# Reading a NUDIX hydrolase interface, one mutation at a time

The target is a NUDIX hydrolase from Actinomycetes, possibly one domain of it: MRDAEAGTIRQLSTKVVYANAWMKVREDEIERPDGSRGTYGYVDKPDFALVIPMERDGFHLVEEYRYPVRRRSWSFPQGSAAEPTPEDVARTELAEETGLRARTWTPLGALDNAHGLATQRLHVYLATGLEAGAAEREHTEQDMRRRWVSRAEFEDMLRAGEVGDSGSVAAYTLLTLHERVTPASG

The starting design is an 87-residue minibinder: NRRPGDVSEEEKKEFAAEAQEILEKEAENIEENLAEGIDDEEDELSKALEREFDRLLKRMGKLGLAMYVDENDEVTVKDIDDRLYRQ

The predicted pose of the binder on its target:
């Protein structure tokens, strides 16, 4: 038991220094394993769910401008929502960003987004058995674009740096590992 | 639909006062839990305060507001355009 706690950093206090509906910025007073103290700043954000919407051996992607990096980037649908479970969040994000529903949801795992900076985890889902939704028209005003690409096209986009979202790259890695041990049966 | 910027300075001060009270309670509770060896993540008061703060942030978010806390622990509420934080 003591060895499991060796090398840990203790929180002595925490303070929110900025907050909005999407995030809190915190500065904690901490104590390092050697007893020294410091301040650690980080972002406290709700978890995201990320969806890989797959059909015909290809994927539905979204693209939008990302202000902090001042760049447009392709990614899998993802975001946060006030839903009871990460899968419910994933269903909401898929519908809102692409207008799609899916009959089959396969969890692929959870990852830490920027684990030296933020508390947020990314819950990754594969969505198959895709169906067009009843209403997808609200999506159009915010500069977002949508595109289906084959797996080969997607991998070319990865090589060219057109998928600048690390969560999407990591999600694809989880998918390929899943496919190696869970081959399609039909 | 309510626009960002429609919130009076008096309303912003009310949000700031509410935030300040919650944050002060959280700080006190964390110090007590640390002194007593209680895990914040399992403490019911800690959970209740976090939910209360999150509800406040949602109410502020509907009005396009954010909060700032200075080095004197004083809360200020300001207008922002939070659409860029989505997804």
């Amino acid at each position: 038991m003591r060895d499991a706690e060796a090398g840990t950093i203790r929180q002595l206090s925490t303070k929110v220094v900025y907050a909005n509906a999407w995030m809190k910025v915190r500065e904690d007073e901490i104590e390092r394993p050697d007893g020294s103290r410091g301040t650690y700043g980080y972002v406290d954000k709700p978890d995201f769910a990320l969806v890989i919407p797959m059909e015909r051996d290809g994927f539905h992607l979204v693209e939008e401008y990302r202000y902090p990096v001042r760049r447009r980037s392709w990614s899998f649908p993802q975001g946060s929502a006030a839903e009871p479970t990460p899968e419910d969040v994933a269903r909401t994000e898929l519908a809102e960003e692409t207008g799609l529903r899916a009959r089959t949801w396969t969890p692929l795992g959870a990852l830490d987004n920027a684990h030296g900076l933020a508390t947020q985890r990314l819950h990754v889902y594969l969505a198959t058995g895709l169906e067009a939704g009843a209403a997808e028209r609200e999506h159009t005003e915010q500069d977002m674009r949508r595109r289906w690409v084959s797996r080969a096209e997607f991998e070319d986009m990865l090589r060219a740096g057109e998928v600048g979202d690390s969560g999407s790259v990591a999600a694809y890695t989880l998918l390929t590992l899943h496919e190696r041990v869970t081959p399609a049966s039909g | 639909n309510r626009r960002p910027g429609d919130v009076s300075e008096e309303e912003k001060k009310e949000f700031a006062a509410e935030a300040q009270e919650i944050l002060e309670k959280e700080a006190e509770n964390i110090e007590e839990n640390l002194a007593e060896g209680i895990d914040d993540e399992e403490d019911e008061l800690s959970k209740a305060l976090e939910r209360e703060f999150d509800r406040l942030l949602k109410r502020m978010g509907k009005l396009g507001l954010a909060m700032y806390v200075d080095e004197n622990d004083e809360v200020t509420v300001k207008d922002i355009d939070d659409r860029l934080y989505r997804q």

The site centers on a target strand running from Gln11 to Asn20, plus nearby Trp22 and Lys24. The binder's first strand pairs with it through backbone hydrogen bonds, from binder Met67 and Val69 to target Ala19 and Val17. Two binder helices lie against this stretch, and a loop near the binder's C-terminus reaches target Trp22.

Every structure and binding outcome here is a computational prediction, not an experimental measurement. Each mutant is compared with the baseline, meaning the best design so far.

## 1. What does E50F do in the second helix?

E50F is predicted to be neutral, and the baseline stays as it is. Binder Glu50 only grazes target Lys24, and the phenylalanine finds no lasting partner. Elsewhere, binder Val69 stops resting against target Lys15. An aromatic ring seems to add little without a surface to cover.

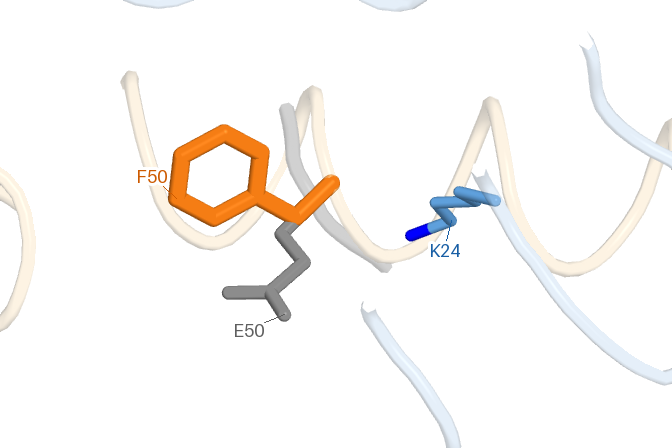
E50F beside target Lys24, with the old side chain in gray, the new one in orange and target residues in blue. The close-ups each come from a single predicted structure, whose polar contacts are dashed; only those that persist from model to model count as bonds in the text.

## 2. How does Y85F fare in the C-terminal loop?

Predicted binding is about the same with Y85F, so tyrosine stays. Binder Tyr85 lies against target Trp22 and Met23, while phenylalanine keeps only the Trp22 contact. The hydroxyl group and the Met23 contact both appear dispensable in this design.

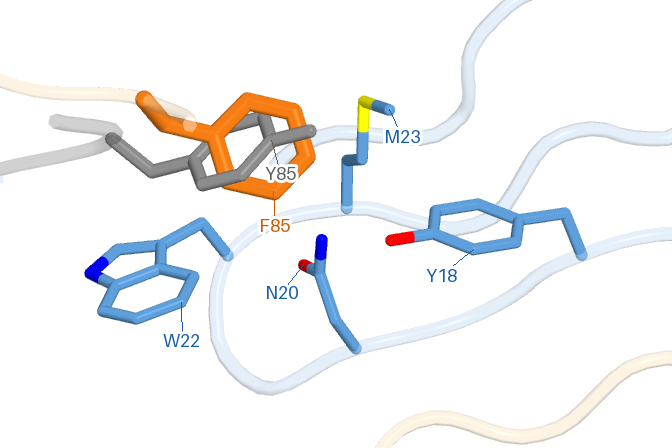
Y85F with target Tyr18, Asn20, Trp22 and Met23.

## 3. What happens with M67V in the pairing strand?

M67V is predicted to boost binding and joins the baseline. Binder Val67 keeps the backbone hydrogen bond to target Ala19 but gives up methionine's packing against it, and binder Tyr85 loses touch with target Met23.

The contacts don't explain the gain. One possibility is that valine, which branches at its beta carbon and favors strands, steadies the backbone for pairing.

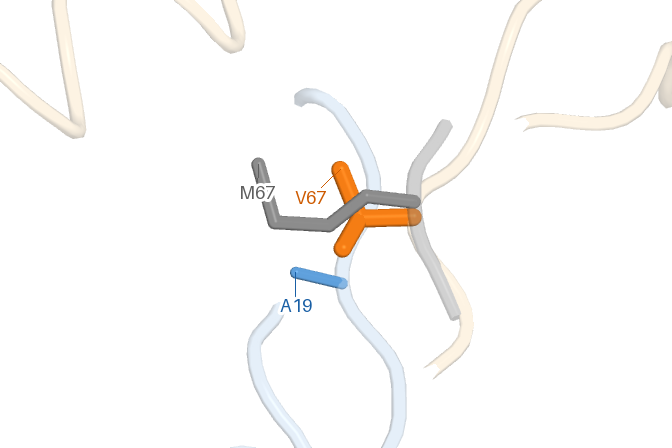
M67V opposite target Ala19.

## 4. Does D39W change anything?

Hardly: D39W leaves predicted binding about level and is not kept. Binder Asp39, in the loop between the helices, has no stable contact with the target, whereas tryptophan settles against target Arg10. Aromatic rings often pair well with arginine, but this contact may be too peripheral to count.

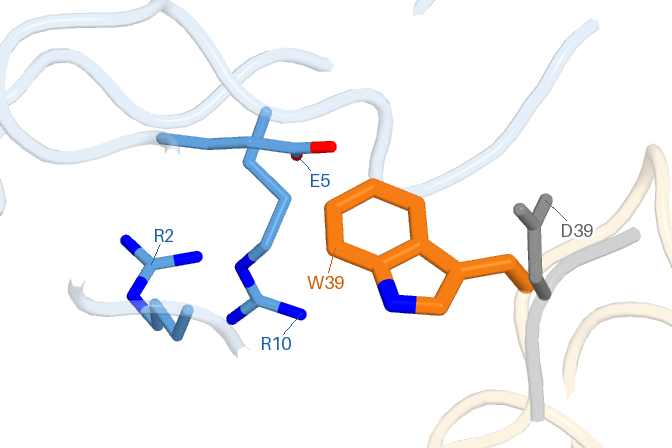
D39W near target Arg2, Glu5 and Arg10, with the old binder superimposed on the new pose.

## 5. What is the effect of R86M near the C-terminus?

R86M is predicted to be neutral, so arginine remains. Binder Arg86 just brushes target Trp22, and methionine makes fuller contact with the ring. A flexible, nonpolar side chain suits that surface, yet the added packing brings no clear advantage.

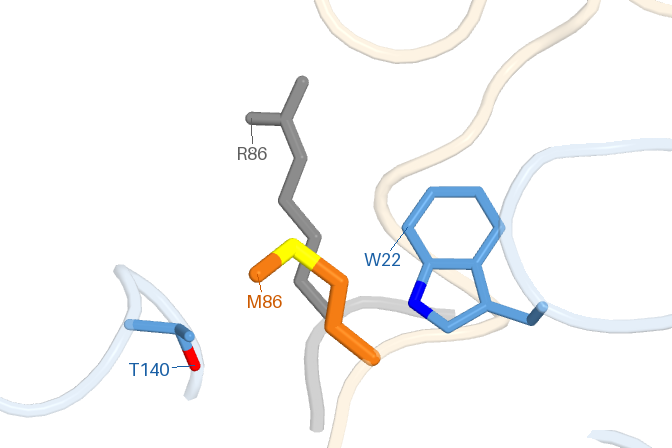
R86M with target Trp22 and Thr140.

## 6. How does the loop respond to D82P?

Predicted binding is stronger with D82P, making the baseline M67V+D82P. Binder residue 82 sits against target Trp22 both before and after, so there is no new partner to account for the result. Proline restricts the backbone and may hold the loop in its bound shape. Its nonpolar ring may also suit tryptophan better than a charged carboxylate does.

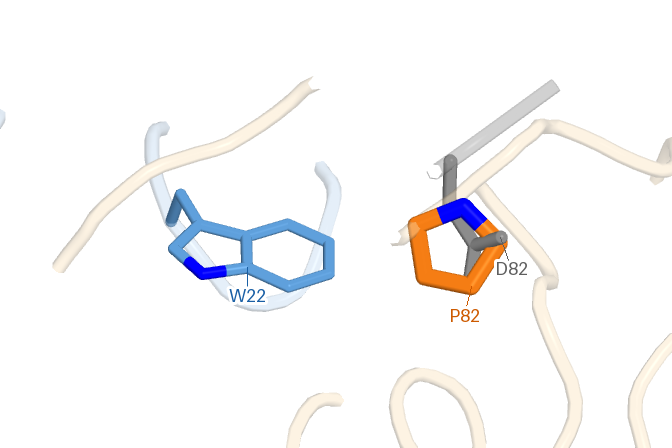
D82P next to target Trp22.

## 7. What does swapping isomers with L57I do?

L57I is predicted to diminish binding, and leucine stays. From the second helix, binder Leu57 touches target Ala19, Asn20 and Lys24. Isoleucine keeps the first two but misses Lys24. Since the side chains are the same size and similarly hydrophobic, the difference probably comes down to shape.

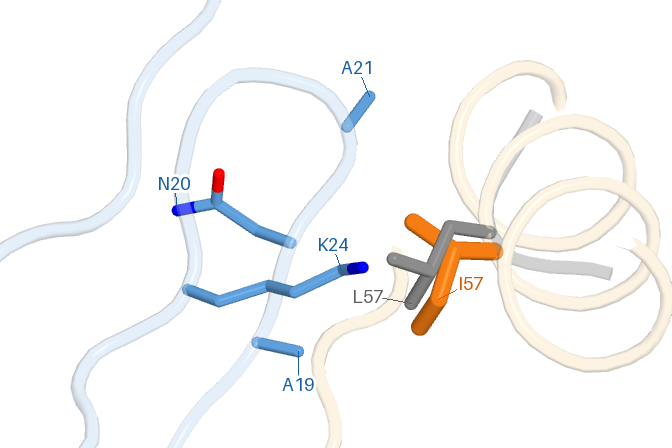
L57I among target Ala19, Asn20, Ala21 and Lys24.

## 8. How does I80V compare with the baseline?

Predicted binding is weaker for I80V, which is set aside. Ile80, in the binder's C-terminal loop, rests on target Asn20. Valine, one carbon shorter, loses that contact and only skims target Tyr18. The extra reach of isoleucine likely helps the loop sit against the end of the target strand.

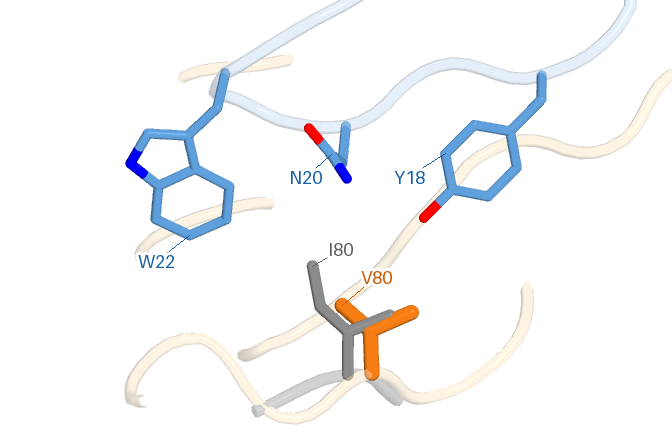
I80V with target Tyr18, Asn20 and Trp22.

## 9. What comes of Y85V?

Y85V is predicted to be deleterious and is not carried forward. In this baseline, binder Tyr85 hydrogen-bonds to target Tyr18 and leans on Trp22, which valine scarcely reaches. Binder Ile80 and Pro82 also lose their contacts with target Asn20 and Trp22, respectively, although binder Gln87 gains a hydrogen bond to Asn20. Given that phenylalanine is tolerated in the starting design, the missing ring is the likelier cause than the missing hydroxyl.

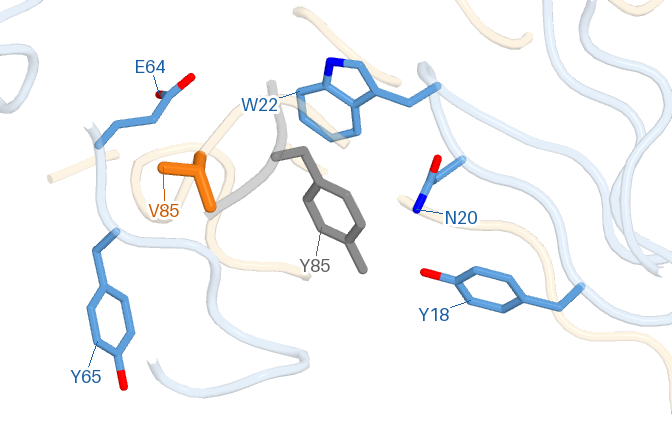
Y85V with target Tyr18, Asn20, Trp22, Glu64 and Tyr65.

## 10. What does V69Y do in the pairing strand?

Predicted binding is far weaker with V69Y, so valine stays. Binder Val69 nestles against target Val16 and Val17. Tyrosine retains the packing and backbone hydrogen bond with Val17, but trades Val16 for Lys15, and binder Asp70 loses its backbone hydrogen bond to target Lys15. The ring may be too bulky for this spot, disturbing the pairing next door.

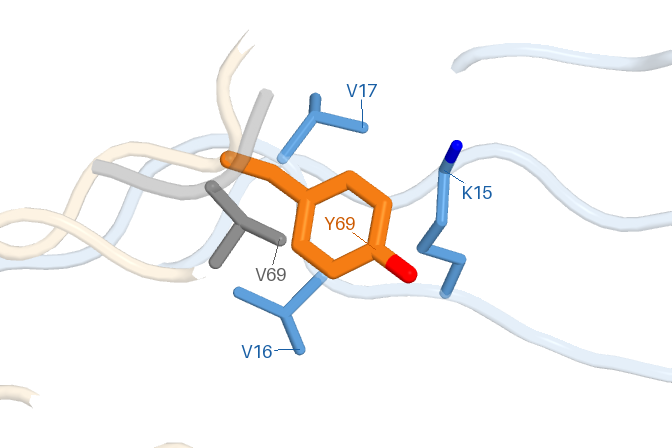
V69Y across from target Lys15, Val16 and Val17.

## 11. How does the first helix take L34Q?

L34Q makes little difference to predicted binding, and the baseline is unchanged. Binder Leu34 lies against target Leu12, while glutamine only lightly touches Gln11 and Leu12. That leucine pairing apparently contributes little, since a polar replacement does about as well.

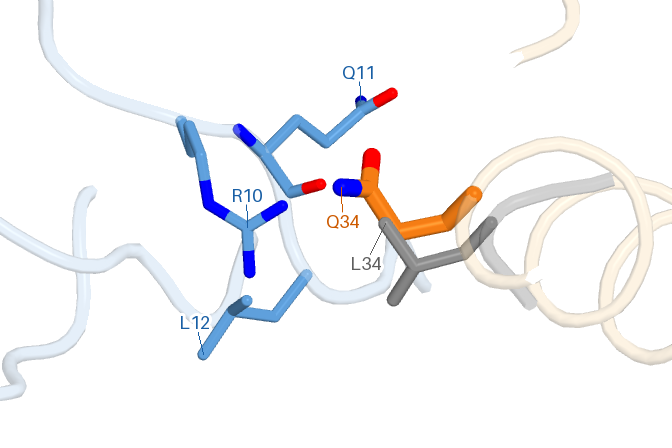
L34Q near target Arg10, Gln11 and Leu12.

## 12. What about I30F, one helical turn away?

I30F is predicted to be beneficial, and the baseline becomes M67V+D82P+I30F. In the preceding baseline, binder Ile30 makes only glancing contact with target Leu12, Ser13 and Thr14. Phenylalanine lies firmly against all of these and Gln11 too. Its broad ring plausibly fills a gap between the binder helix and the target strand.

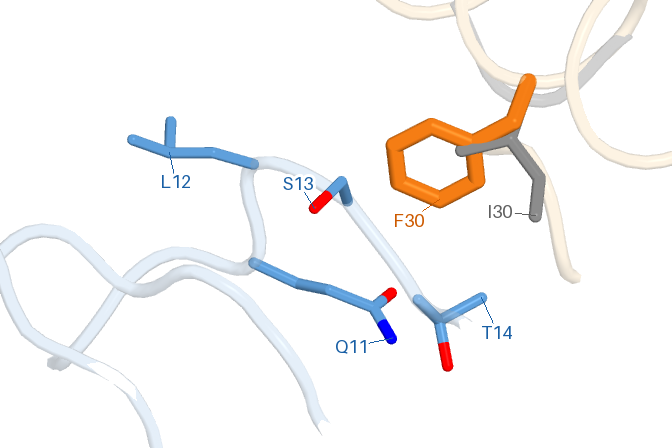
I30F alongside target Gln11, Leu12, Ser13 and Thr14.

## 13. How does L57F play out in the second helix?

L57F is predicted to diminish binding sharply and is dropped. Like isoleucine, phenylalanine keeps target Ala19 and Asn20 but loses Lys24. The salt bridges that binder Glu50 and Asp54 make to Lys24 in this baseline also vanish, as does a close approach between the negative charges of binder Glu50 and target Asp44.

Both replacements suggest that leucine's fit against Lys24 matters, and the broken salt bridges may explain the larger penalty here.

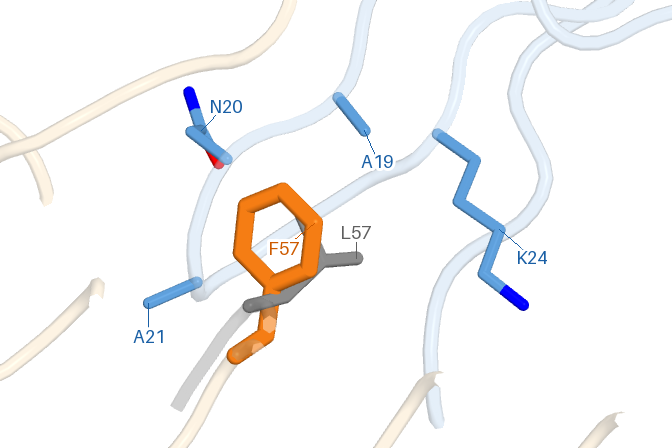
L57F among target Ala19, Asn20, Ala21 and Lys24.

## 14. What follows when L84E adds a charge to the loop?

Predicted binding weakens with L84E, so leucine is retained. Binder Leu84 rests against target Tyr67, on a helix outside the main strand site. Glutamate makes no persistent contact with the target, probably because its carboxylate prefers water to an aromatic face. Binder Arg86 also loses a salt bridge to target Glu64.

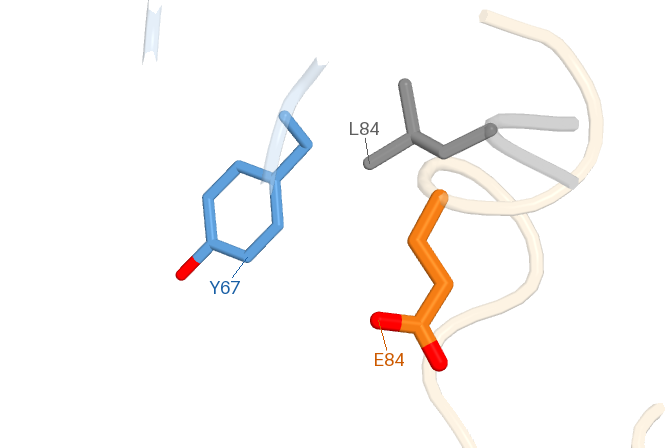
L84E beside target Tyr67.

## 15. How does Y85V behave with Phe30 in place?

Y85V is again predicted to be deleterious, and tyrosine stays. This time valine keeps contact with target Trp22, but binder Ile80, Pro82 and Leu84 come away from target Asn20, Trp22 and Tyr67, respectively. New packing of binder Val69 against target Lys15 and a salt bridge from binder Arg86 to target Glu141 do not compensate. The repeated losses suggest that the ring helps position the whole loop.

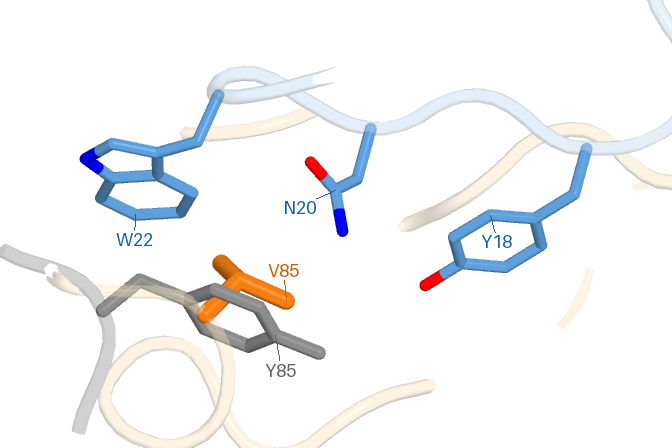
Y85V with target Tyr18, Asn20 and Trp22.

## 16. What does F53Q do in the second helix?

F53Q gives weaker predicted binding and is left out. Binder Phe53 covers target Ala19 and Lys24. Glutamine still touches Lys24 and adds a hydrogen bond to it, but loses Ala19. A hydrogen bond that competes with water is probably a poor exchange for nonpolar packing here.

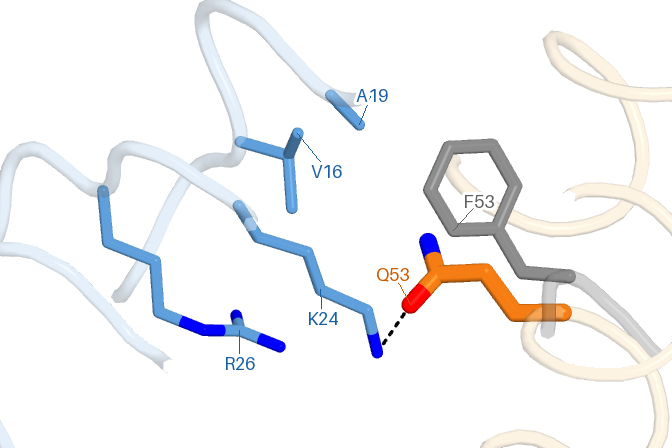
F53Q with target Val16, Ala19, Lys24 and Arg26.

## The best design and what this target wants

The best design is M67V+D82P+I30F, with far stronger predicted binding than the start and a confidently modelled interface.

Its sequence is: NRRPGDVSEEEKKEFAAEAQEILEKEAENFEENLAEGIDDEEDELSKALEREFDRLLKRMGKLGLAVYVDENDEVTVKDIDPRLYRQ

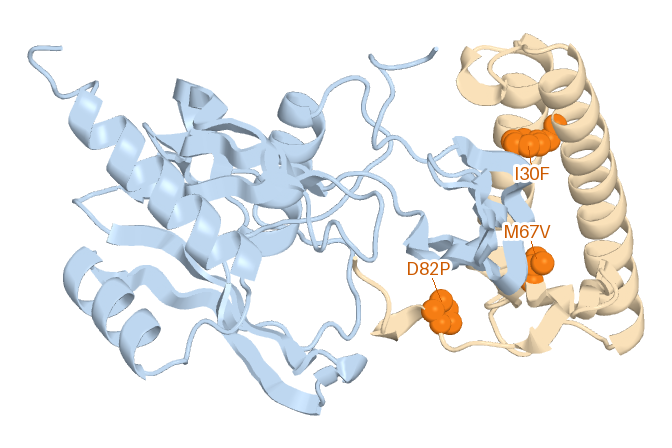
The final complex, with the target in pale blue, the binder in pale orange and the side chains from M67V+D82P+I30F as orange spheres.

The predictions favor a binder strand that pairs with target Val17 and Ala19 and carries compact, beta-branched residues at positions 67 and 69. Alongside them, binder Ala66 and Tyr68 touch target Tyr18, and binder Asp70 and Asp73 engage target Lys15, though no mutant probes these positions.

On the binder's helices, the favored residues are phenylalanine at 30, spanning target Gln11 to Thr14, and Phe53 with Leu57 over target Ala19 and Lys24. Binder Glu50 and Asp54 offer that lysine negative charge, although Glu50 is replaceable in the starting design. In the binder's C-terminal loop, the predictions prefer Ile80 against target Asn20, Leu84 against target Tyr67, and Pro82 plus an aromatic ring at 85 against target Trp22.

They disfavor a bulky ring at binder position 57 or 69, altered branching at 57, smaller side chains at 80 or 85, and polar replacements at 53 or 84. Added contacts at 39 and 86 make little difference, so the fit of a side chain appears to matter more than simply touching more of the target.